The target is a bacterial TrmH family RNA methyltransferase.

Target sequence: MRPWPTENPPLIGIIDNIRSLHNVGAIFRSADGAGFGGLILCGITAQPPRAEIRKSALGAEDFVPWRYEKNTADAIKSSREAGYKIVALECNSSSKPLAEFMPGEKTALVTGNEFYGLNDEILQLCDEVRDLPMRGEKVSLNVSVAFGIAAYELAKHFDNK

Starting minibinder sequence: SERLRRMRRELFDEMTEAAKEIGDEEGTDELYELYDRFIGADEDDEALVRRLARRLARLRARQ

Predicted complex (target, then binder):
Amino acid sequence: MRPWPTENPPLIGIIDNIRSLHNVGAIFRSADGAGFGGLILCGITAQPPRAEIRKSALGAEDFVPWRYEKNTADAIKSSREAGYKIVALECNSSSKPLAEFMPGEKTALVTGNEFYGLNDEILQLCDEVRDLPMRGEKVSLNVSVAFGIAAYELAKHFDNK
Amino acid sequence: SERLRRMRRELFDEMTEAAKEIGDEEGTDELYELYDRFIGADEDDEALVRRLARRLARLRARQ
């Protein structure tokens, strides 16, 4: 397991109350693939090591630094203090397409619970709320799938380095 | 119903608050079991929601 980086990486994830071991492992795999420098696992979010996490992460949890915070709001506040623009991945009446988001020099992607998403307290702490537009019959994506799409969309802005 | 949906959301919110309070392994394991039962339950099962809420209240009181 890599230690949390001493210099703030340009992309990190803040994972709010995602309990499913499969979803957490898939998020690690997508974070590794997209080049995220860290994941902050918050609340009831499952933590490595777990056999079921390894099954979906395929070892990515060994390469993506992670740390735990009991309180997601504290993770957001500390990341803002470290210079991160905080973007929530959530679909509501006020959200805008993620594809139109302009990342700062450092960006933290916040994603929420598989069934209840991000609550209003957390959304109010975020700088922006961005979604992935749904064009078919379903109103949402699996949280790990949404994270993966969003992670790669954000990574495009940092590819030159 | 709308009332039951609200009750379920409130129970979920209380579980995430409890996660901030619990400082021991046994309490954490019990919270995870409560969450897993809650998510696995039929959304129309009001009796289960009430039972889980009482178990959560007792867990939080022990902290």

All structures and effects on binding described here are computed predictions, presumably reasonable estimates but not measurements.

## Variant 1: F38Y

The mutation F38Y, in the binder's second helix, is predicted to diminish binding sharply relative to the starting design, which serves as the first reference. Phe38 rests against the target's Tyr116, whereas the tyrosine variant cannot be placed on the target with confidence. Since only a hydroxyl is added, the site may lack the room or the hydrogen-bonding partner that a polar group needs. Phe38 is retained.

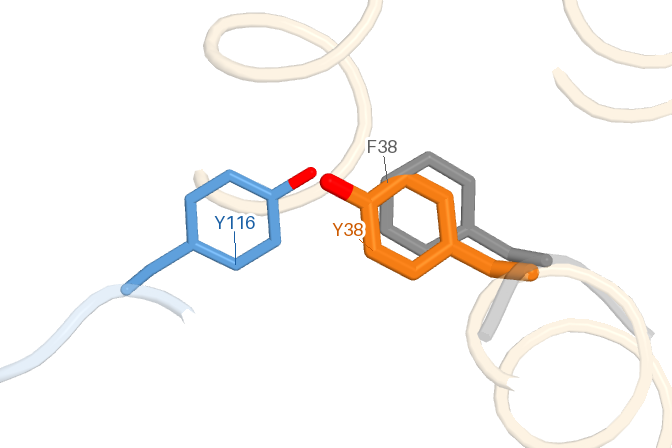
F38Y overlaid on the reference pose near Tyr116, with the old side chain in gray, the new one in orange and the target's residues in blue. Each close-up shows one of several predicted models, with close polar atoms joined by dashes; the text follows the consensus of the predictions, so the two can differ.

## Variant 2: R8Y

With R8Y, in the first helix, predicted affinity falls steeply. Arg8 only grazes the target's Tyr116, yet a tyrosine in its place leaves the binder without a reliable docking position. So marginal a contact does not explain a loss of this size. The reference is unchanged.

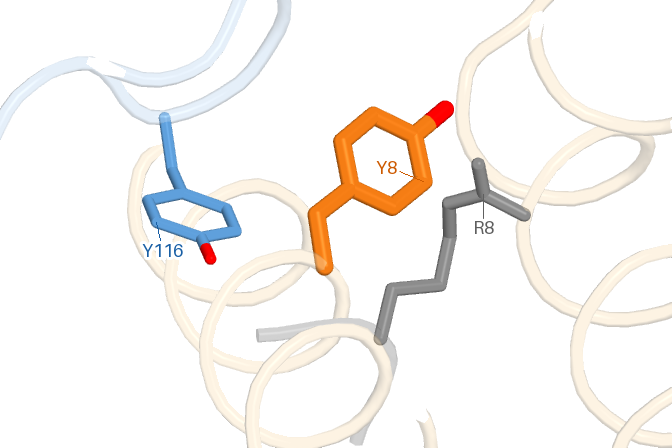
R8Y on the binder, beside the target's Tyr116.

## Variant 3: F12M

The modelled interaction gets much weaker with F12M, also in the first helix. In the reference, Phe12 lies against the target's Asn113 and Tyr116; with methionine, no dependable complex emerges. Methionine is hydrophobic but narrow and flexible, which suggests that this patch needs the broad, rigid face of an aromatic ring. The mutation is dropped.

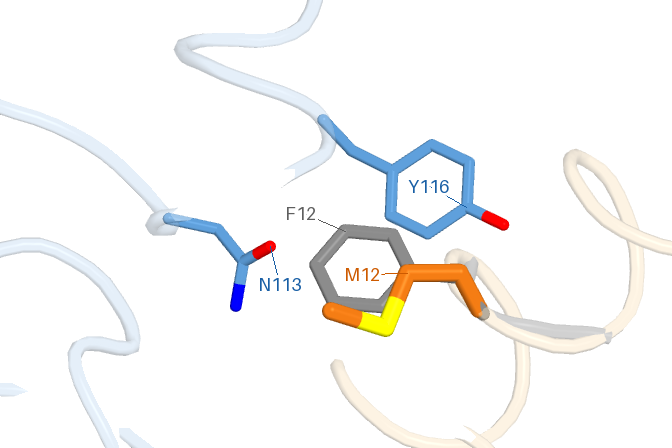
F12M superimposed on the reference pose, with the target's Asn113 and Tyr116.

## Variant 4: A19L

A19L enlarges a side chain late in the first helix, and predicted affinity decreases greatly. Ala19 sits against the target's Gly43, while the leucine variant has no well-defined binding mode. Alanine facing glycine lets two backbones approach closely, so leucine probably demands space that is not available. The reference keeps Ala19.

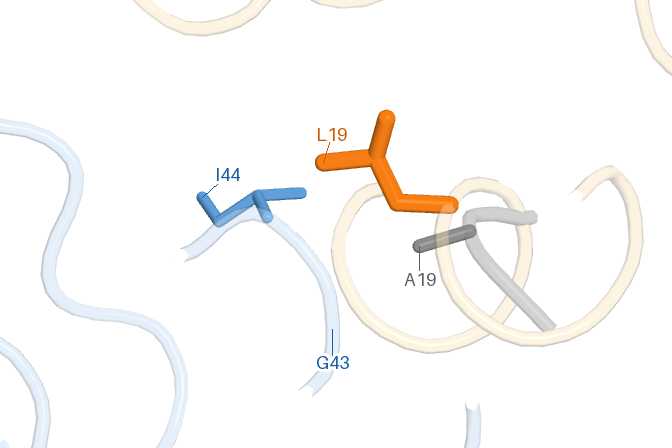
A19L laid onto the reference pose, facing the target's Gly43 and Ile44.

## Variant 5: Y32K

In the second helix, Y32K is predicted to diminish binding severely. Tyr32 lies across the target's Arg19 and Ile44, and the binder's placement becomes uncertain once lysine replaces it. An aromatic ring suits both an arginine and an aliphatic neighbor. Lysine likely fails because it gives up that surface and brings a positive charge toward Arg19. Tyr32 stays.

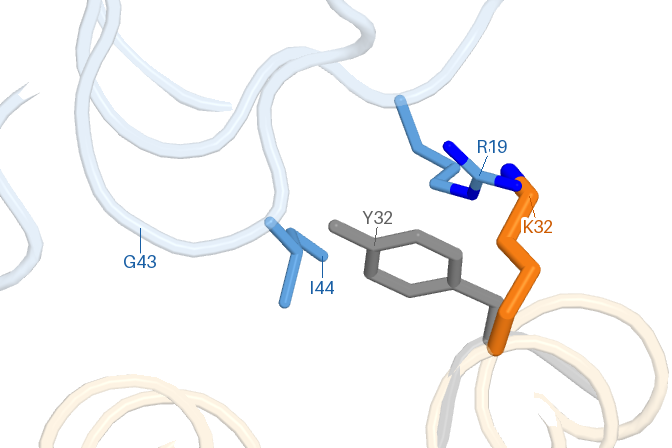
Y32K overlaid on the reference pose, with Arg19, Gly43 and Ile44 of the target.

## Variant 6: K20E

Reversing a charge near the end of the first helix, K20E makes the modelled interaction far weaker. Lys20 leans on the target's Asn71, but the glutamate variant yields no trustworthy arrangement. The target's Glu121 is nearby and already has the binder's Glu17 close to it, so another acid may add to the local repulsion. The mutation is not adopted.

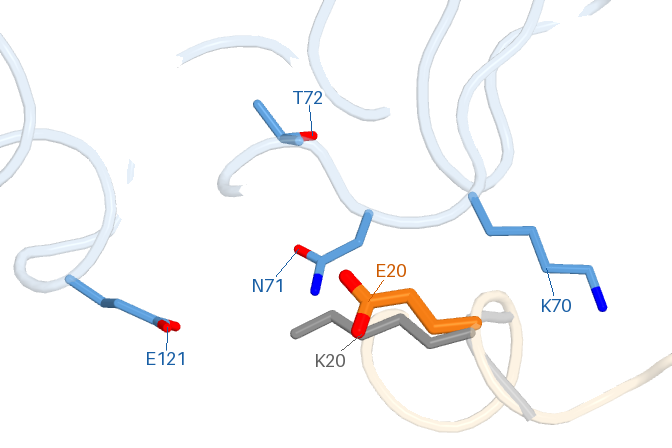
K20E placed on the reference pose, among the target's Lys70, Asn71, Thr72 and Glu121.

## Variant 7: R8N

Predicted affinity falls far below that of the reference with R8N. As with tyrosine at this position, a glancing contact with the target's Tyr116 gives way to an unresolved complex, and the contacts offer no explanation. That such different replacements both fail may point to a role for arginine's charge or its tendency to favor a helix. Arg8 is kept.

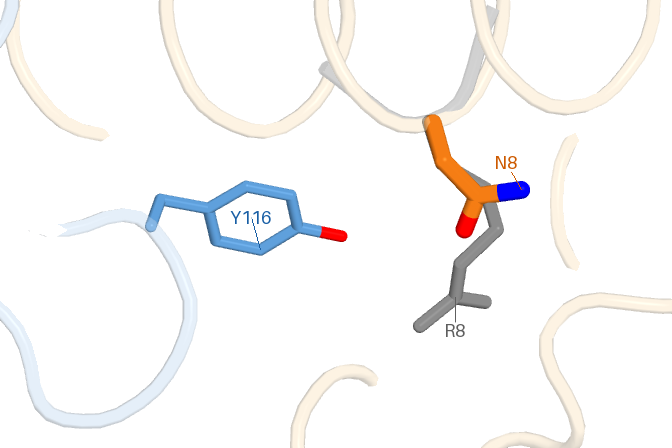
R8N superimposed on the reference pose, near the target's Tyr116.

## Variant 8: L31K

L31K introduces a charge into the second helix and brings a large decrease in predicted affinity. Leu31 makes a hydrophobic contact with the target's Ile44, whereas the lysine variant cannot be docked convincingly. Burying an ammonium group beside an isoleucine is costly, which plausibly accounts for the result, although a disturbance of the binder's own fold is also possible. The starting design remains the reference.

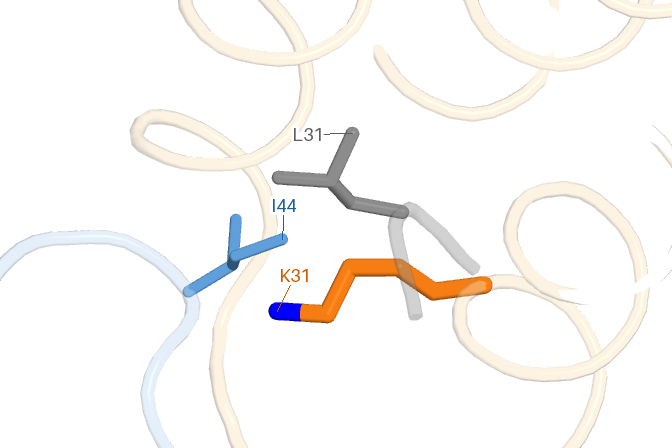
L31K on the binder, opposite the target's Ile44.

## Variant 9: G23D

G23D, in the loop between the binder's helices, is predicted to boost binding. Gly23 makes only faint contact with the target's Lys70, while Asp23 forms a salt bridge with it. Aspartate is generally comfortable in turns, and here it appears to supply a complementary charge without displacing an existing side chain. This variant becomes the reference.

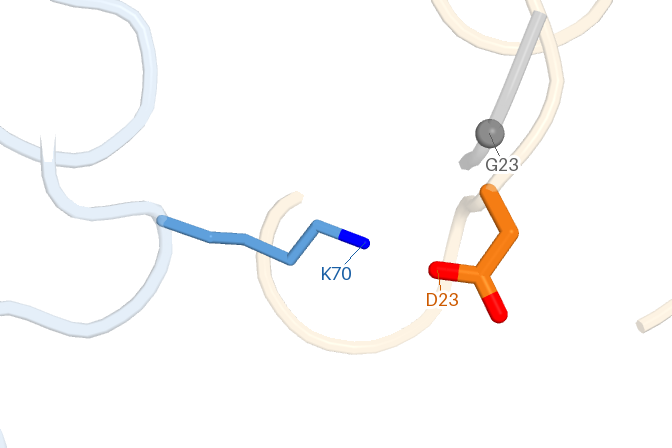
G23D in the binder's loop, with the target's Lys70.

## Variant 10: I22V

Shortening the adjacent loop residue through I22V leaves predicted affinity essentially unchanged. Ile22 forms a backbone hydrogen bond with the target's Lys70, and Val22 does the same. A main-chain interaction is presumably indifferent to the loss of one carbon from a branched side chain. With no clear gain, the reference keeps Ile22.

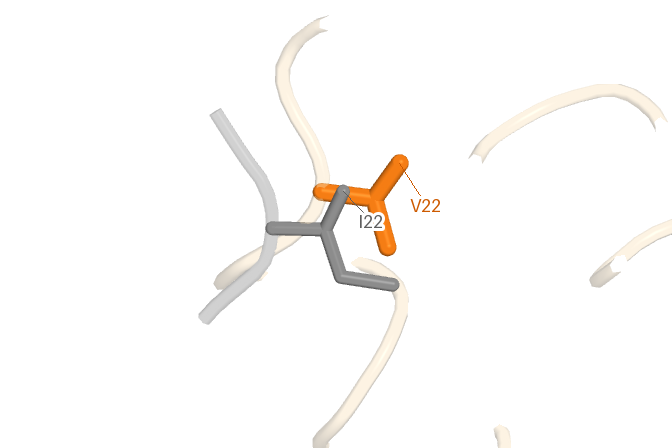
I22V in the binder's loop, with no target residue near enough to be drawn.

## Variant 11: K20F

The modelled interaction weakens drastically when K20F puts an aromatic ring near the end of the first helix. Lys20 contacts the target's Asn71 in the reference, but the phenylalanine variant finds no credible position. Together with K20E, this suggests that avoiding a negative charge is not enough: the polar surroundings seem to favor lysine's flexible chain and positive tip. The mutation is discarded.

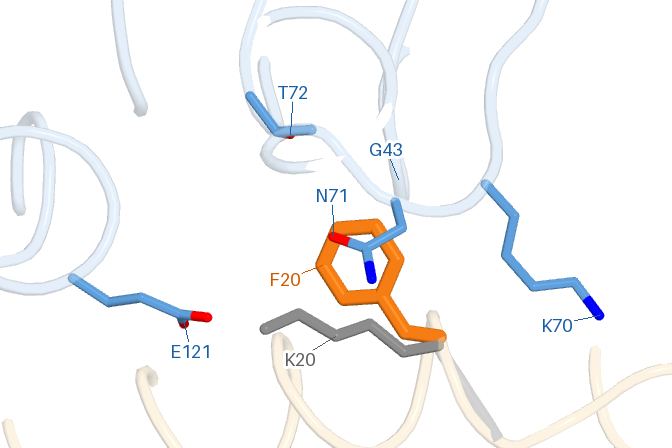
K20F laid onto the reference pose, with the target's Gly43, Lys70, Asn71, Thr72 and Glu121.

## Variant 12: Y35F

Y35F removes a hydroxyl from the second helix, and predicted affinity falls sharply. Tyr35 presses against the target's Arg19 and Ile44 and hydrogen-bonds to Asn113; Phe35 preserves only the contact with Ile44. Elsewhere, the binder's Arg8 gains a hydrogen bond to the target's Tyr116, and the binder's Asp36 a salt bridge with Arg19, but these do not compensate. The hydroxyl probably both anchors the residue to Asn113 and holds its ring in position. Tyr35 is retained.

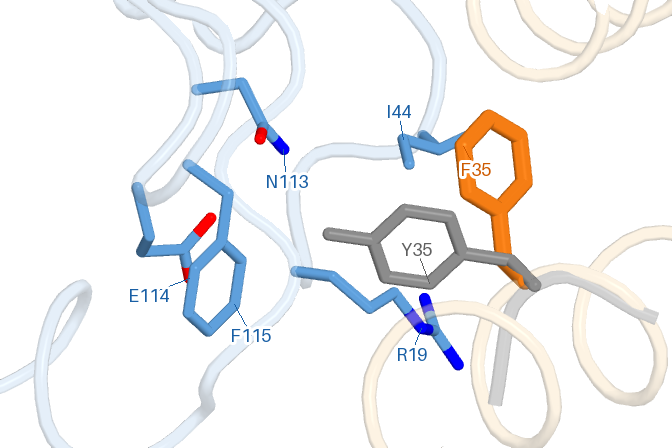
Y35F among the target's Arg19, Ile44, Asn113, Glu114 and Phe115.

## Variant 13: F38E

A large decrease in predicted affinity follows F38E. The mutation removes the ring that meets the target's Tyr116, and the resulting complex is too uncertain to interpret. Both a carboxylate and the hydroxyl of F38Y are therefore poorly tolerated, consistent with a site that needs a nonpolar side chain. The reference stays as it is.

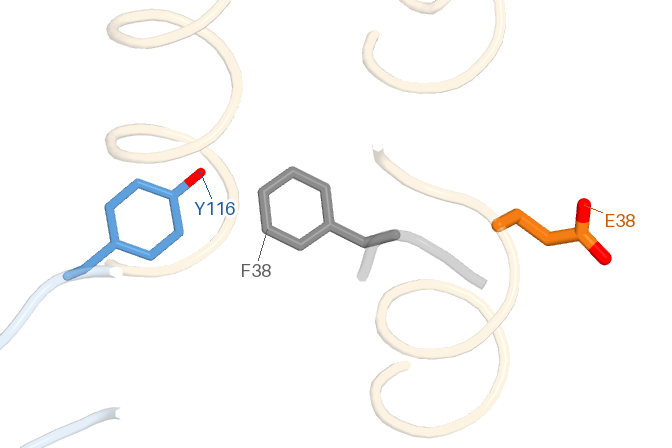
F38E overlaid on the reference pose, beside the target's Tyr116.

## Variant 14: F12Y

F12Y adds a hydroxyl in the first helix, and predicted affinity rises. Tyr12 lies against the target's Asn113 and Tyr116 just as Phe12 does, so the contacts alone do not explain the gain. One reading is that tyrosine keeps the ring that methionine lacks, while its polar end suits the neighboring asparagines and loop backbone. The same substitution thus has opposite effects at binder positions 12 and 38. The new reference carries F12Y and G23D.

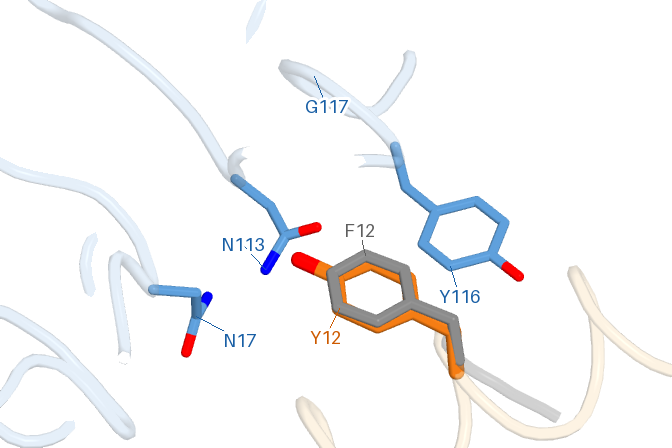
F12Y with the target's Asn17, Asn113, Tyr116 and Gly117.

## Variant 15: D23L

In the binder's loop, D23L is predicted to diminish binding greatly. Asp23 only brushes the target's Lys70 in the current reference, so its salt bridge is not present in every computed structure. Even so, the leucine variant has no reliable placement. Leucine may forfeit a longer-range attraction to Lys70, or suit the turn less well than glycine and aspartate do. Asp23 is carried forward.

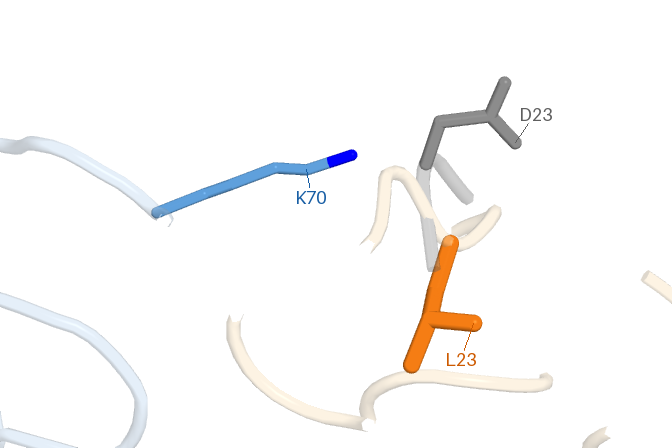
D23L superimposed on the reference pose, near the target's Lys70.

## Variant 16: I39V

The modelled interaction is about as strong with I39V, in the second helix, as without it. Both Ile39 and Val39 rest on the target's Phe115. Either branched hydrophobic side chain seems sufficient to meet that ring, with little contribution from isoleucine's extra carbon. Ile39 remains in the reference.

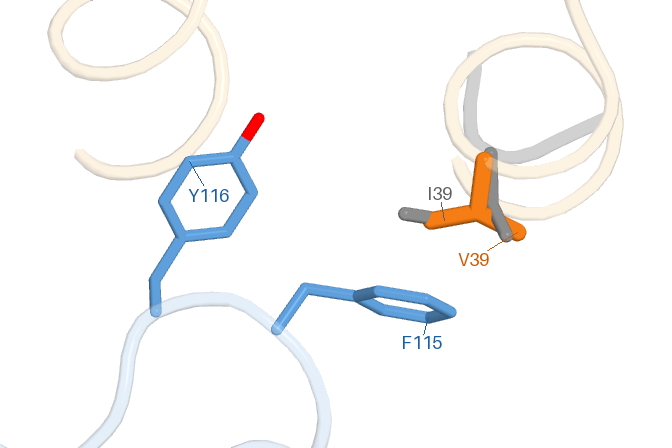
I39V beside the target's Phe115 and Tyr116.

## Variant 17: Y35M

With Y35M, predicted affinity decreases steeply. Tyr35 engages the target's Arg19 and Ile44 through packing and Asn113 through a hydrogen bond, whereas the methionine variant settles into no convincing complex. Methionine has neither the ring nor the hydroxyl. Read alongside Y35F, the result implies that hydrophobic bulk alone cannot stand in for this tyrosine, which is again kept.

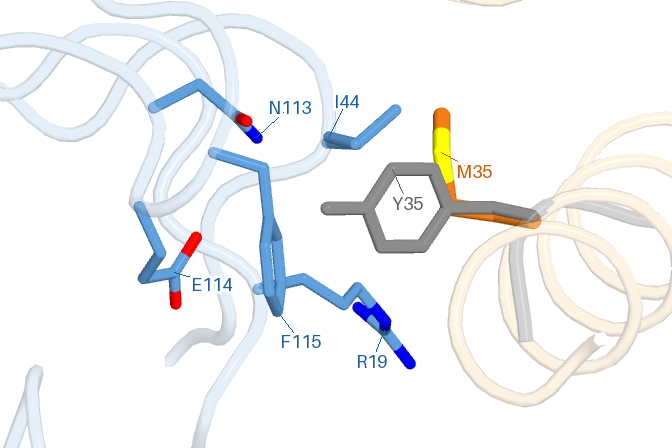
Y35M laid onto the reference pose, with the target's Arg19, Ile44, Asn113, Glu114 and Phe115.

## Variant 18: K20N

K20N substitutes a short, neutral polar residue, and the modelled interaction gets much weaker. In the current reference, Lys20 touches the target's Asn71 and also forms a salt bridge with Glu121. Asn20 keeps the contact with Asn71 but loses the salt bridge. The binder's Glu17 is no longer close to Glu121, yet any relief from repulsion falls short. Glutamate, phenylalanine and asparagine all lack a positive charge, the likeliest common cause of their failure here. Lys20 stays.

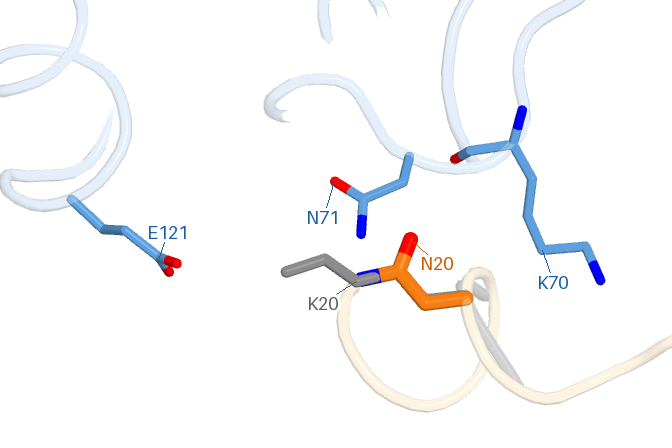
K20N with the target's Lys70, Asn71 and Glu121.

## Variant 19: T28R

Predicted affinity increases with T28R, early in the second helix. Thr28 has no consistent contact with the target, whereas Arg28 hydrogen-bonds to the target's Tyr68 and to the backbone of Gly43. Arginine's length apparently carries its hydrogen-bond donors across a gap that threonine cannot span. Meanwhile, the backbone hydrogen bond to the target's Lys70 passes from the binder's Ile22 to Lys20, suggesting a small local adjustment. The mutation is adopted.

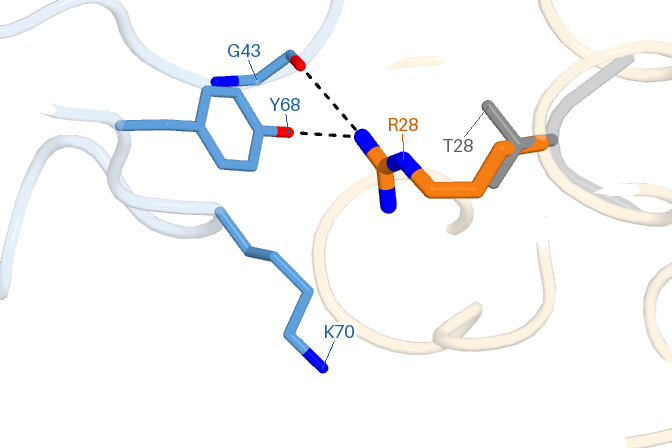
T28R with the target's Gly43, Tyr68 and Lys70.

## The resulting design and the target's preferences

The best design is variant 19, which combines F12Y, G23D and T28R and has a far higher predicted affinity than the starting design.

Final sequence: SERLRRMRRELYDEMTEAAKEIDDEEGRDELYELYDRFIGADEDDEALVRRLARRLARLRARQ

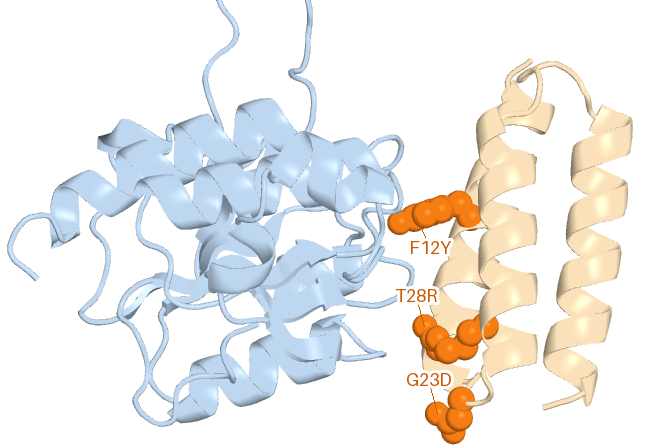
The final complex, with the target in pale blue, the binder in pale orange and the side chains changed by F12Y, G23D and T28R as orange spheres.

In this confidently modelled complex, the binder engages mainly loops of the target, and the predictions favor aromatic side chains at the heart of the interface. Binder position 12 does best with tyrosine against the target's Asn113 and Tyr116, and position 38 with phenylalanine against Tyr116. The binder's Tyr32 and Tyr35 cover the target's Arg19 and Ile44, with Tyr35 also hydrogen-bonding to Asn113. Position 19 favors a small residue opposite the target's Gly43, while position 39 accepts isoleucine or valine against Phe115. The same pair is tolerated at loop position 22.

Around these contacts, the predictions favor complementary charges and hydrogen bonds: lysine at binder position 20 for the target's Glu121, aspartate at 23 for Lys70, and arginine at 28 for Tyr68 and the Gly43 backbone. The binder's Asp36 also pairs with the target's Arg19 in the final complex, although no variant tests its contribution.

The predictions argue against removing the aromatic rings or the hydroxyl of Tyr35, adding polarity at binder position 38, and placing leucine at 19 or 23 or lysine at 31. They also favor keeping Lys20 and Arg8, the latter despite how little of the target it touches.